Side-chain changes in a minibinder against a Gnk2-homologous domain

The target is a Gnk2-homologous domain of cysteine-rich receptor-like protein kinase 14 from Arabidopsis thaliana.

Target sequence: AEPHFYIHNVDDITSNLTEFDQVWEELARRMIASTTSPSSKRKYYAADVAALTAFQIIYALMQCTPDLSLEDCHICLRQSVGDYETCCNGKQGGIVYRASCVFRWELFPF

Starting binder, the first parent sequence: QVILLASGAPFAALFTPEIVDDMLENLREALEVIGPPKDEAELAERGRRFLRDEAYILASSYPGFDDNDPEHQRVLDEIADALMRRWEAAQ

Folding the sequences together gives this model.
């Protein structure tokens, strides 16, 4: 496996973690589809948001470098989503860096 | 529009005008989707961080990039600063 790097928000999720994980996973899945859509422009990029509660929104970005094939971008982003359990379980946000892609989410606009 | 090149940081060559234009367009799209900054200070912080992350990702795929090399980190900072100034001037 290639090296990767992650940073997480030090604050813990104070809401229902199961609901957080469900909303987060759906957002990530949707964003991978958007980032790697054949109908999108040549850039591998998506920004999106998901409502967590009436007062909290998850803000997220995904990006791959333009030299990747669509398939390799998809693989990189799926690996980054899988890194969640290692990097960021129970945290209010995180960034997963890989050699050719990045996935970030927070509970504030960034 | 000048992006500094350092002899100890060969990845700087990746930042062609086409790549720079794409990076700046991605920032514009991020601000539209995630939400506009409250003021110029927030814009500068969010925009620079965004561009620094983009530069890092591109550089990290280049042979010879060394995340622990202070010169490589300094060049990334210079790229992010230059691109942020370019983005602000174009507004």
């Amino acid at each position: 496996a290639e090296p990767h790097f992650y940073i997480h928000n030090v604050d813990d999720i104070t809401s229902n973690l199961t609901e957080f994980d469900q909303v987060w996973e759906e957002l990530a899945r949707r964003m991978i589809a958007s980032t790697t859509s054949p109908s999108s422009k040549r850039k591998y990029y998506a920004a999106d948001v998901a409502a967590l509660t009436a007062f909290q929104i998850i803000y997220a970005l995904m990006q791959c470098t333009p030299d990747l094939s669509l398939e390799d971008c998809h693989i990189c982003l799926r690996q980054s989503v899988g890194d969640y359990e290692t990097c960021c379980n129970g945290k209010q946000g995180g960034i997963v860096y890989r050699a050719s892609c990045v996935f970030r989410w927070e509970l504030f606009p960034f | 529009q000048v992006i500094l090149l350092a002899s100890g940081a060969p990845f700087a060559a990746l930042f062609t005008p086409e790549i720079v234009d794409d990076m700046l367009e991605n920032l514009r799209e991020a601000l539209e989707v995630i939400g506009p900054p409250k003021d110029e200070a927030e814009l500068a912080e969010r925009g620079r961080r965004f561009l620094r992350d983009e530069a890092y990702i591109l550089a990290s795929s280049y042979p010879g990039f060394d995340d622990n090399d202070p010169e490589h980190q300094r060049v990334l900072d210079e790229i992010a600063d230059a691109l942020m100034r370019r983005w602000e001037a174009a507004q």

All structures and binding outcomes here are computed predictions, not measurements.

What does A30R+I34V+I57E do? The binder's A30 makes a backbone hydrogen bond to target Y45, I34 rests on target A47, Y59, P109 and F110, and I57 on target T65, S100, C101 and V102.

Prediction: The design is expected to be a weaker binder, with no reliable pose, so the parent sequence stays. Placing a charge against the largely nonpolar patch at target V102 may be costly, though no change is tested alone.

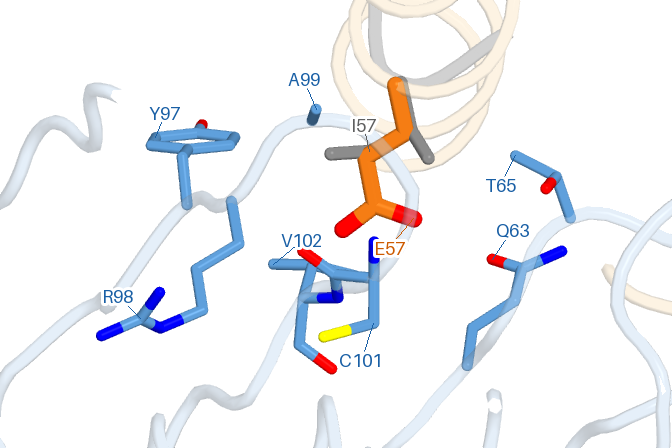
I57E overlaid on the parent pose near target T65, C101 and V102, with the old side chain gray, the new one orange and target residues blue. Dashes in these pictures mark polar contacts in a single prediction; the text goes by what most predictions agree on, which may be fewer bonds.

How does V33Y+Y56I+S61R fare? The binder's V33 lies against target A47 and D48, Y56 meets target Y97, and S61 grazes target A99 and S100.

Prediction: It comes out behind and cannot be placed with confidence. Crowding or the loss of an aromatic contact could be responsible.

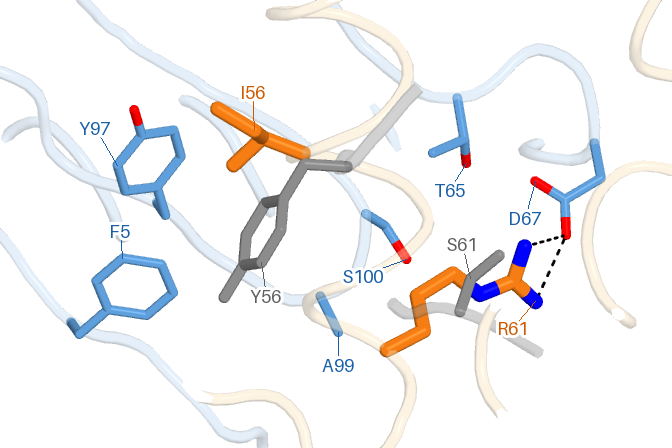
S61R and Y56I beside target F5, Y97, A99 and S100.

What about R46I alone? This arginine in the binder's third helix lies on target P109 and F110 and hydrogen-bonds to the latter's backbone.

Prediction: The change is predicted to diminish binding, leaving the pose uncertain. An isoleucine side chain cannot make that hydrogen bond, which probably matters.

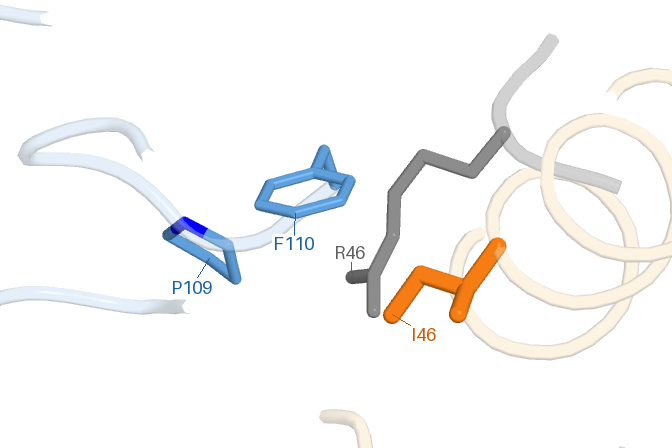
R46I beside target P109 and F110.

The binder's D53 touches target Y97 and hydrogen-bonds to it. What follows from D53Y?

Prediction: This design is predicted to bind worse, and no dependable complex emerges. Tyrosine can hydrogen-bond too, but may be too long to do so from this position.

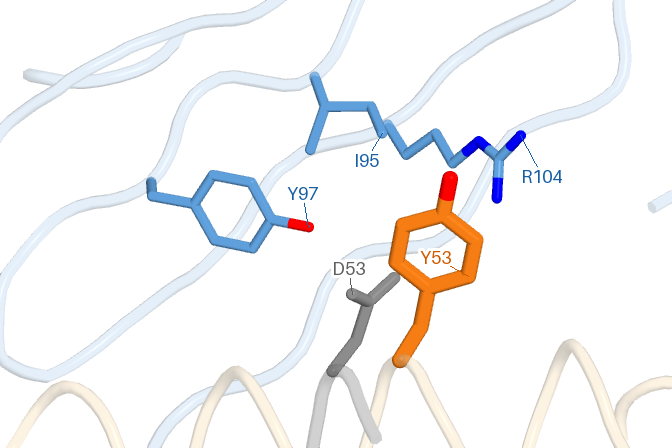
D53Y near target I95, Y97 and R104.

In the binder's second helix, N26 leans on target Y45, and the A30 backbone bonds to the same residue. What does N26T+A30G bring?

Prediction: The pair is predicted to be damaging, with no settled pose. Both new residues are poorer helix formers, especially glycine, so the helix may loosen.

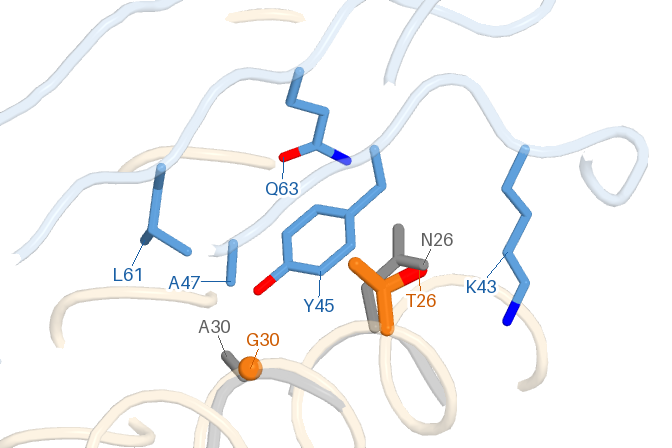
N26T and A30G overlaid on the parent pose near target Y45, A47 and L61.

Where does E29D+D53F+E54R land? The binder's E29 brushes target Y45, while D53 and E54 hydrogen-bond to target Y97 and Q63, respectively.

Prediction: It comes out behind the parent sequence, its placement unclear. Phenylalanine cannot keep the bond to Y97, and arginine may not suit the space beside Q63.

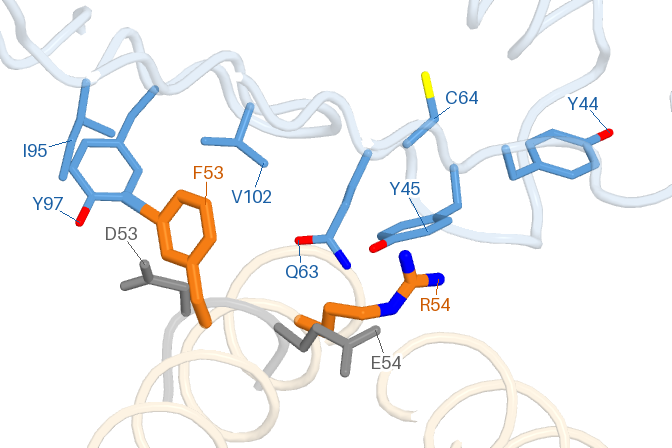
D53F and E54R near target Y45, Q63 and Y97.

The binder's F50 sits against target Y45 and L61. What does the added hydroxyl of F50Y do?

Prediction: A weaker binder is expected. There is no trustworthy pose to inspect, but the hydroxyl may be buried without room or a partner.

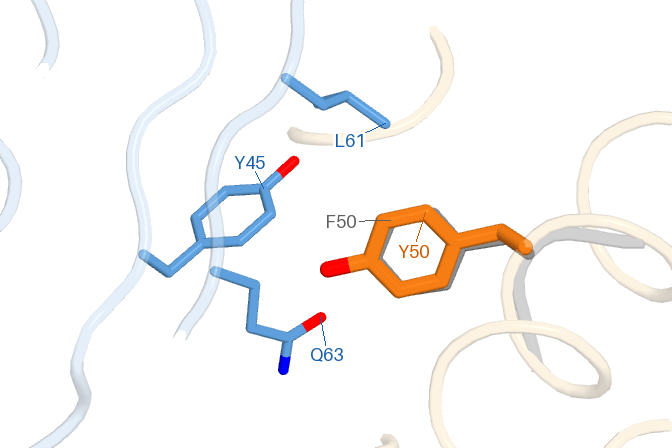
F50Y overlaid on the parent pose near target Y45, L61 and Q63.

And A30V+L58K? The binder's A30 has its backbone bond to target Y45, and L58 covers target T65 and P66.

Prediction: Together they are predicted to diminish binding, and the complex is unresolved. Valine's branching may strain the helix, or lysine may spoil a nonpolar contact.

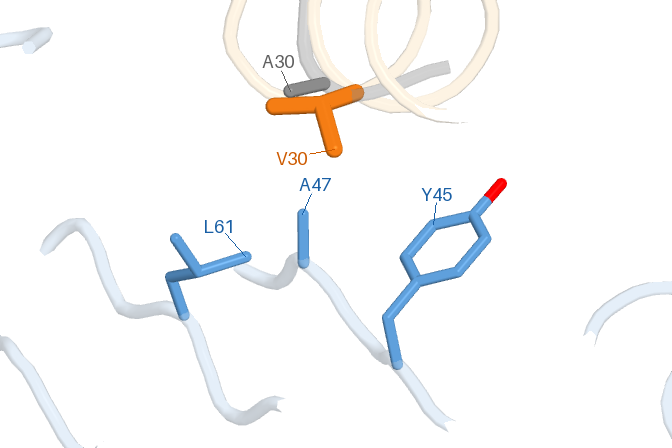
A30V beside target Y45, A47 and L61.

What happens with E18A+F50Q+I57L? The binder's E18 has no lasting target contact, F50 meets target Y45 and L61, and I57 occupies the patch around target V102.

Prediction: The design is predicted to bind worse, without a convincing pose. Trading the nonpolar ring for an amide is one plausible cause.

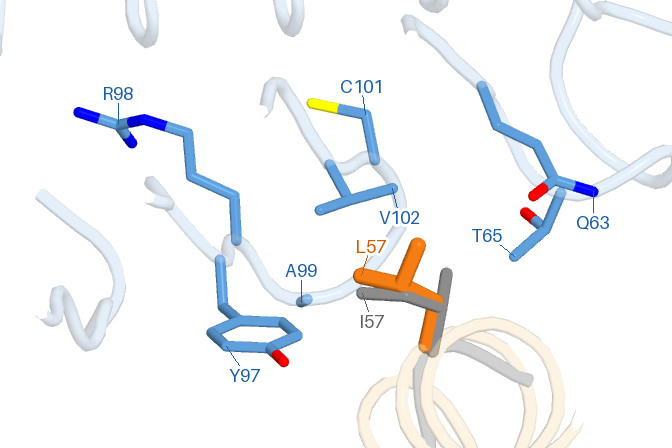
I57L overlaid on the parent pose near target T65, C101 and V102.

The binder's I19 only skims target P66, while N26 rests on target Y45. How does I19M+N26W compare?

Prediction: It comes out behind, with no clear binding arrangement. Tryptophan may be too bulky beside Y45, though the methionine could contribute.

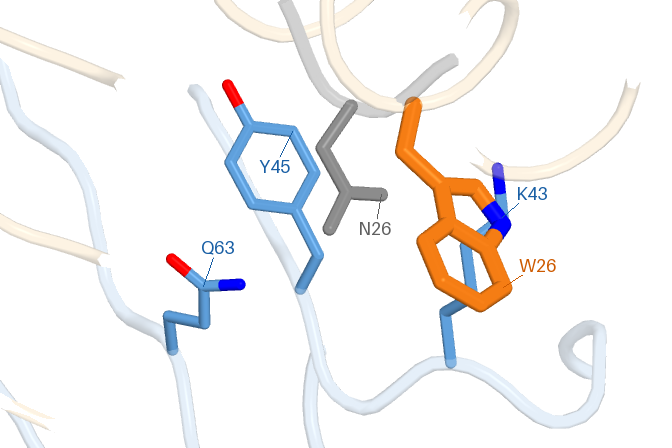
N26W overlaid on the parent pose near target K43, Y45 and Q63.

What of I34T+R46E+I57L? The binder's I34 and R46 both touch target P109 and F110, and I57 contacts target T65 and S100 through V102.

Prediction: The combination is predicted to be damaging, and its pose is unreliable. A smaller, more polar threonine and a glutamate lacking arginine's hydrogen-bond donors could both loosen the hold on P109 and F110.

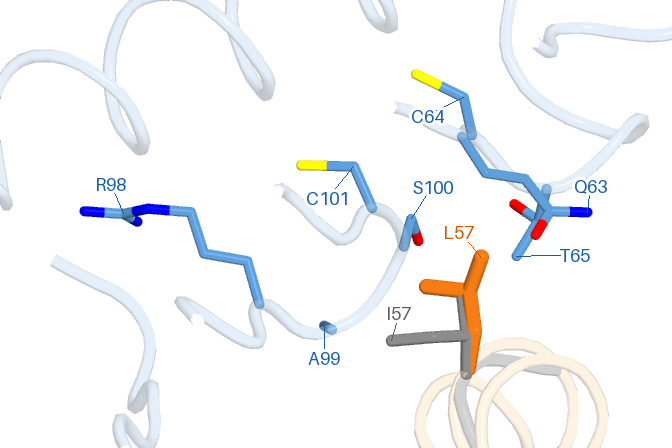
I57L overlaid on the parent pose near target T65, S100 and C101.

The parent sequence is still the starting binder, whose A30 reaches target Y45 through a backbone hydrogen bond. What does A30H do?

Prediction: It is predicted to boost binding greatly, and this design becomes the parent sequence. H30 keeps the backbone bond, adds hydrogen bonds to target Y45 and the F110 backbone, and lies against F110, which binder I34 no longer touches. The polar ring probably helps by bridging a target strand and loop.

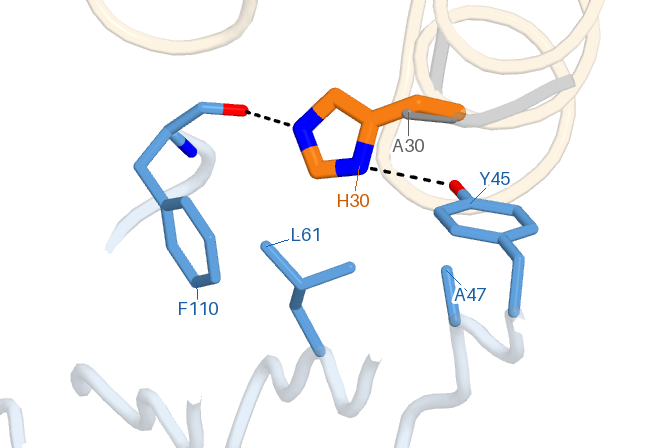
A30H among target Y45, A47, L61 and F110.

In this parent sequence, the binder's E29 forms a salt bridge with target R42. What if E29Q removes the charge?

Prediction: The change is predicted to be tolerated, with about the same binding, and is not kept. Q29 still touches R42, while binder L58 loses its contact with target P66. The salt bridge seems to add little.

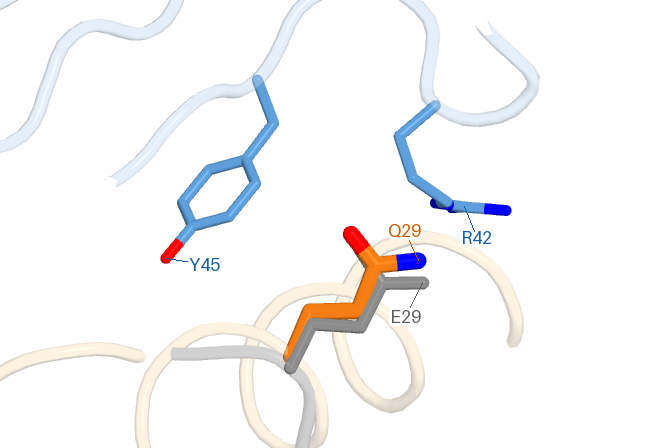
E29Q beside target R42 and Y45.

How about I57F+D67R? The binder's I57 now touches target T65, C101 and V102, and its loop residue D67 just brushes target F5.

Prediction: This design comes out far ahead and becomes the parent sequence. F57 keeps those contacts and also reaches target Q63, C64, Y97 and S100, whereas R67 finds no steady partner. The binder loses the E29 salt bridge and the contact of R46 with target P109, but its R49 no longer sits near the like-charged target R104. Fuller packing by the ring is the likeliest explanation, although neither change is isolated.

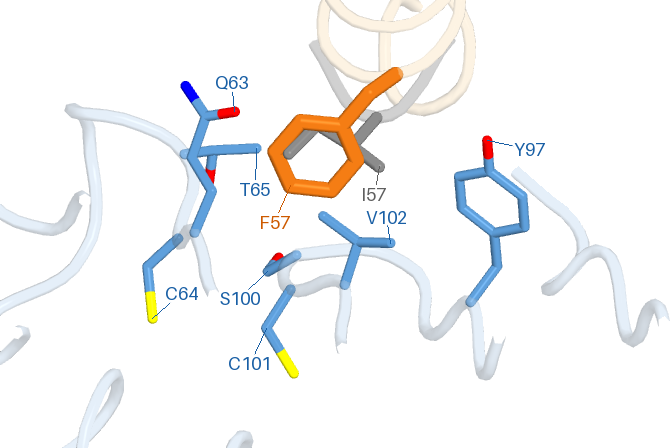
I57F among target Q63, C64, T65, Y97 and V102.

What comes of E18L+E29K? The binder's E18 makes no consistent contact, and E29 now lies on target Y45.

Prediction: The design is expected to be a weaker binder and is set aside. L18 remains unengaged and K29 still touches Y45, so the contacts do not explain the result. Repulsion from nearby target R42 is possible.

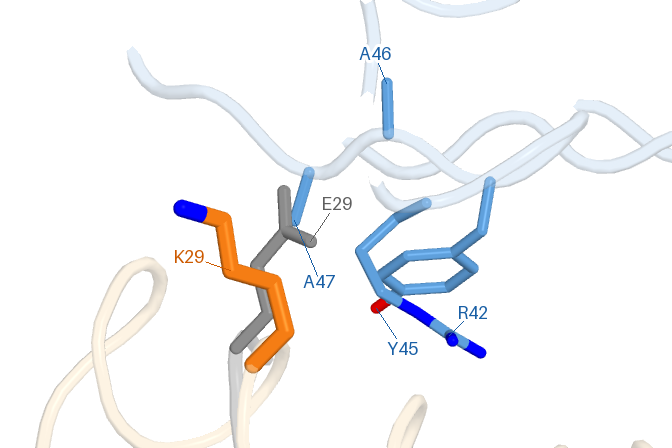
E29K near target R42, Y45 and A47.

What is the effect of E18A+E25Y+I34K? The binder's E18 has no regular partner, E25 touches target R42, and I34 nestles against target A47, Y59 and P109.

Prediction: It is predicted to bind far worse, with no credible pose, so the parent sequence stands. Burying lysine's charge among those largely nonpolar residues is the main suspect.

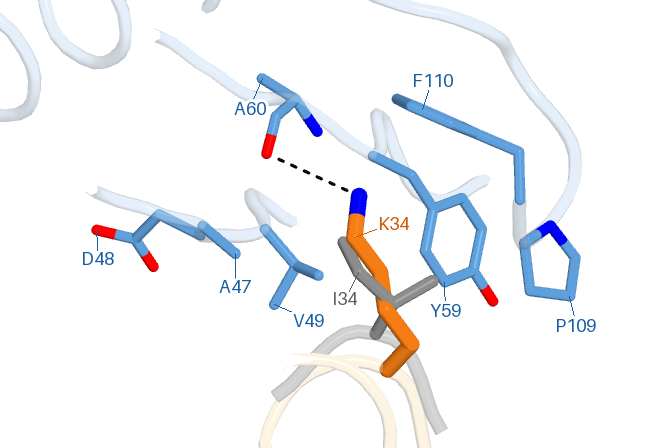
I34K near target A47, Y59 and P109.

How does E25G+Y56F+F57L turn out? The binder's E25 rests on target R42, Y56 now scarcely meets target Y97, and F57 spans the patch that includes target Q63, Y97 and V102.

Prediction: The design is expected to be a stronger binder, and all three changes are kept. G25 only grazes R42, F56 settles against target F5 and Y97, and L57 gives up target C64 and Y97 but holds the rest. Binder F50 also gains contact with target L61. The smaller leucine may leave room for the neighboring rings to settle, but the credit cannot be divided.

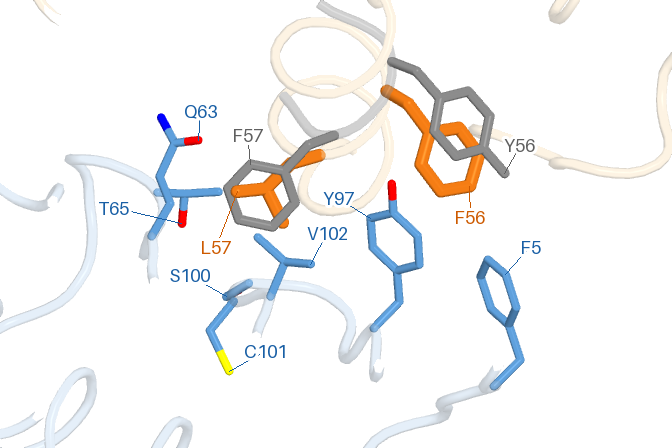
F57L and Y56F near target F5, Q63, Y97 and V102.

The best design of the series carries E25G+A30H+Y56F+I57L+D67R and is predicted to bind far better than the start, with a confidently modelled interface.

Final sequence: QVILLASGAPFAALFTPEIVDDMLGNLREHLEVIGPPKDEAELAERGRRFLRDEAFLLASSYPGFDRNDPEHQRVLDEIADALMRRWEAAQ

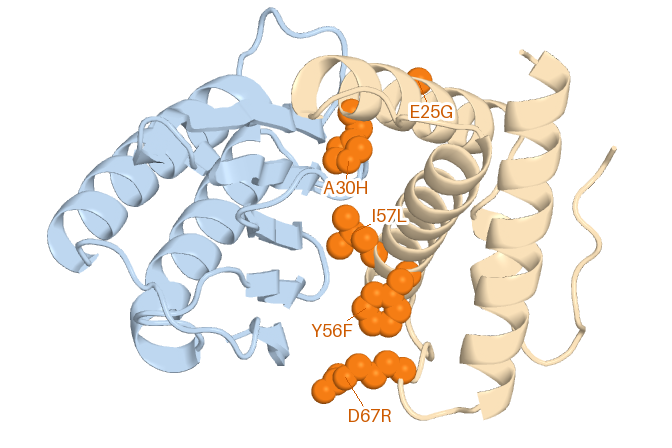
The whole final complex, with the target pale blue, the binder pale orange and side chains that differ from the start as orange spheres.

So what does this target want from a binder? On the second helix, the predictions most clearly favor histidine at position 30, linking target Y45 and F110. Nonpolar side chains at 33 and 34 cover the area around target A47. On the third helix, the predictions favor arginine at 46 for the target F110 backbone and phenylalanine at 50 against target Y45 and L61. The best design also keeps glutamate at 54 for target Q63, with an aromatic ring at 56 against target F5 and Y97. Position 57 appears to suit a hydrophobe matched to its neighbors, since leucine features in both losing and winning combinations.

The predictions argue against isoleucine at binder position 46 and tyrosine at 50 or 53, although D53 is not among the final contacts. Less certainly, because those changes come in groups, they disfavor charges at 34, 57 and 58, lysine at 29, and a bulky ring at 26.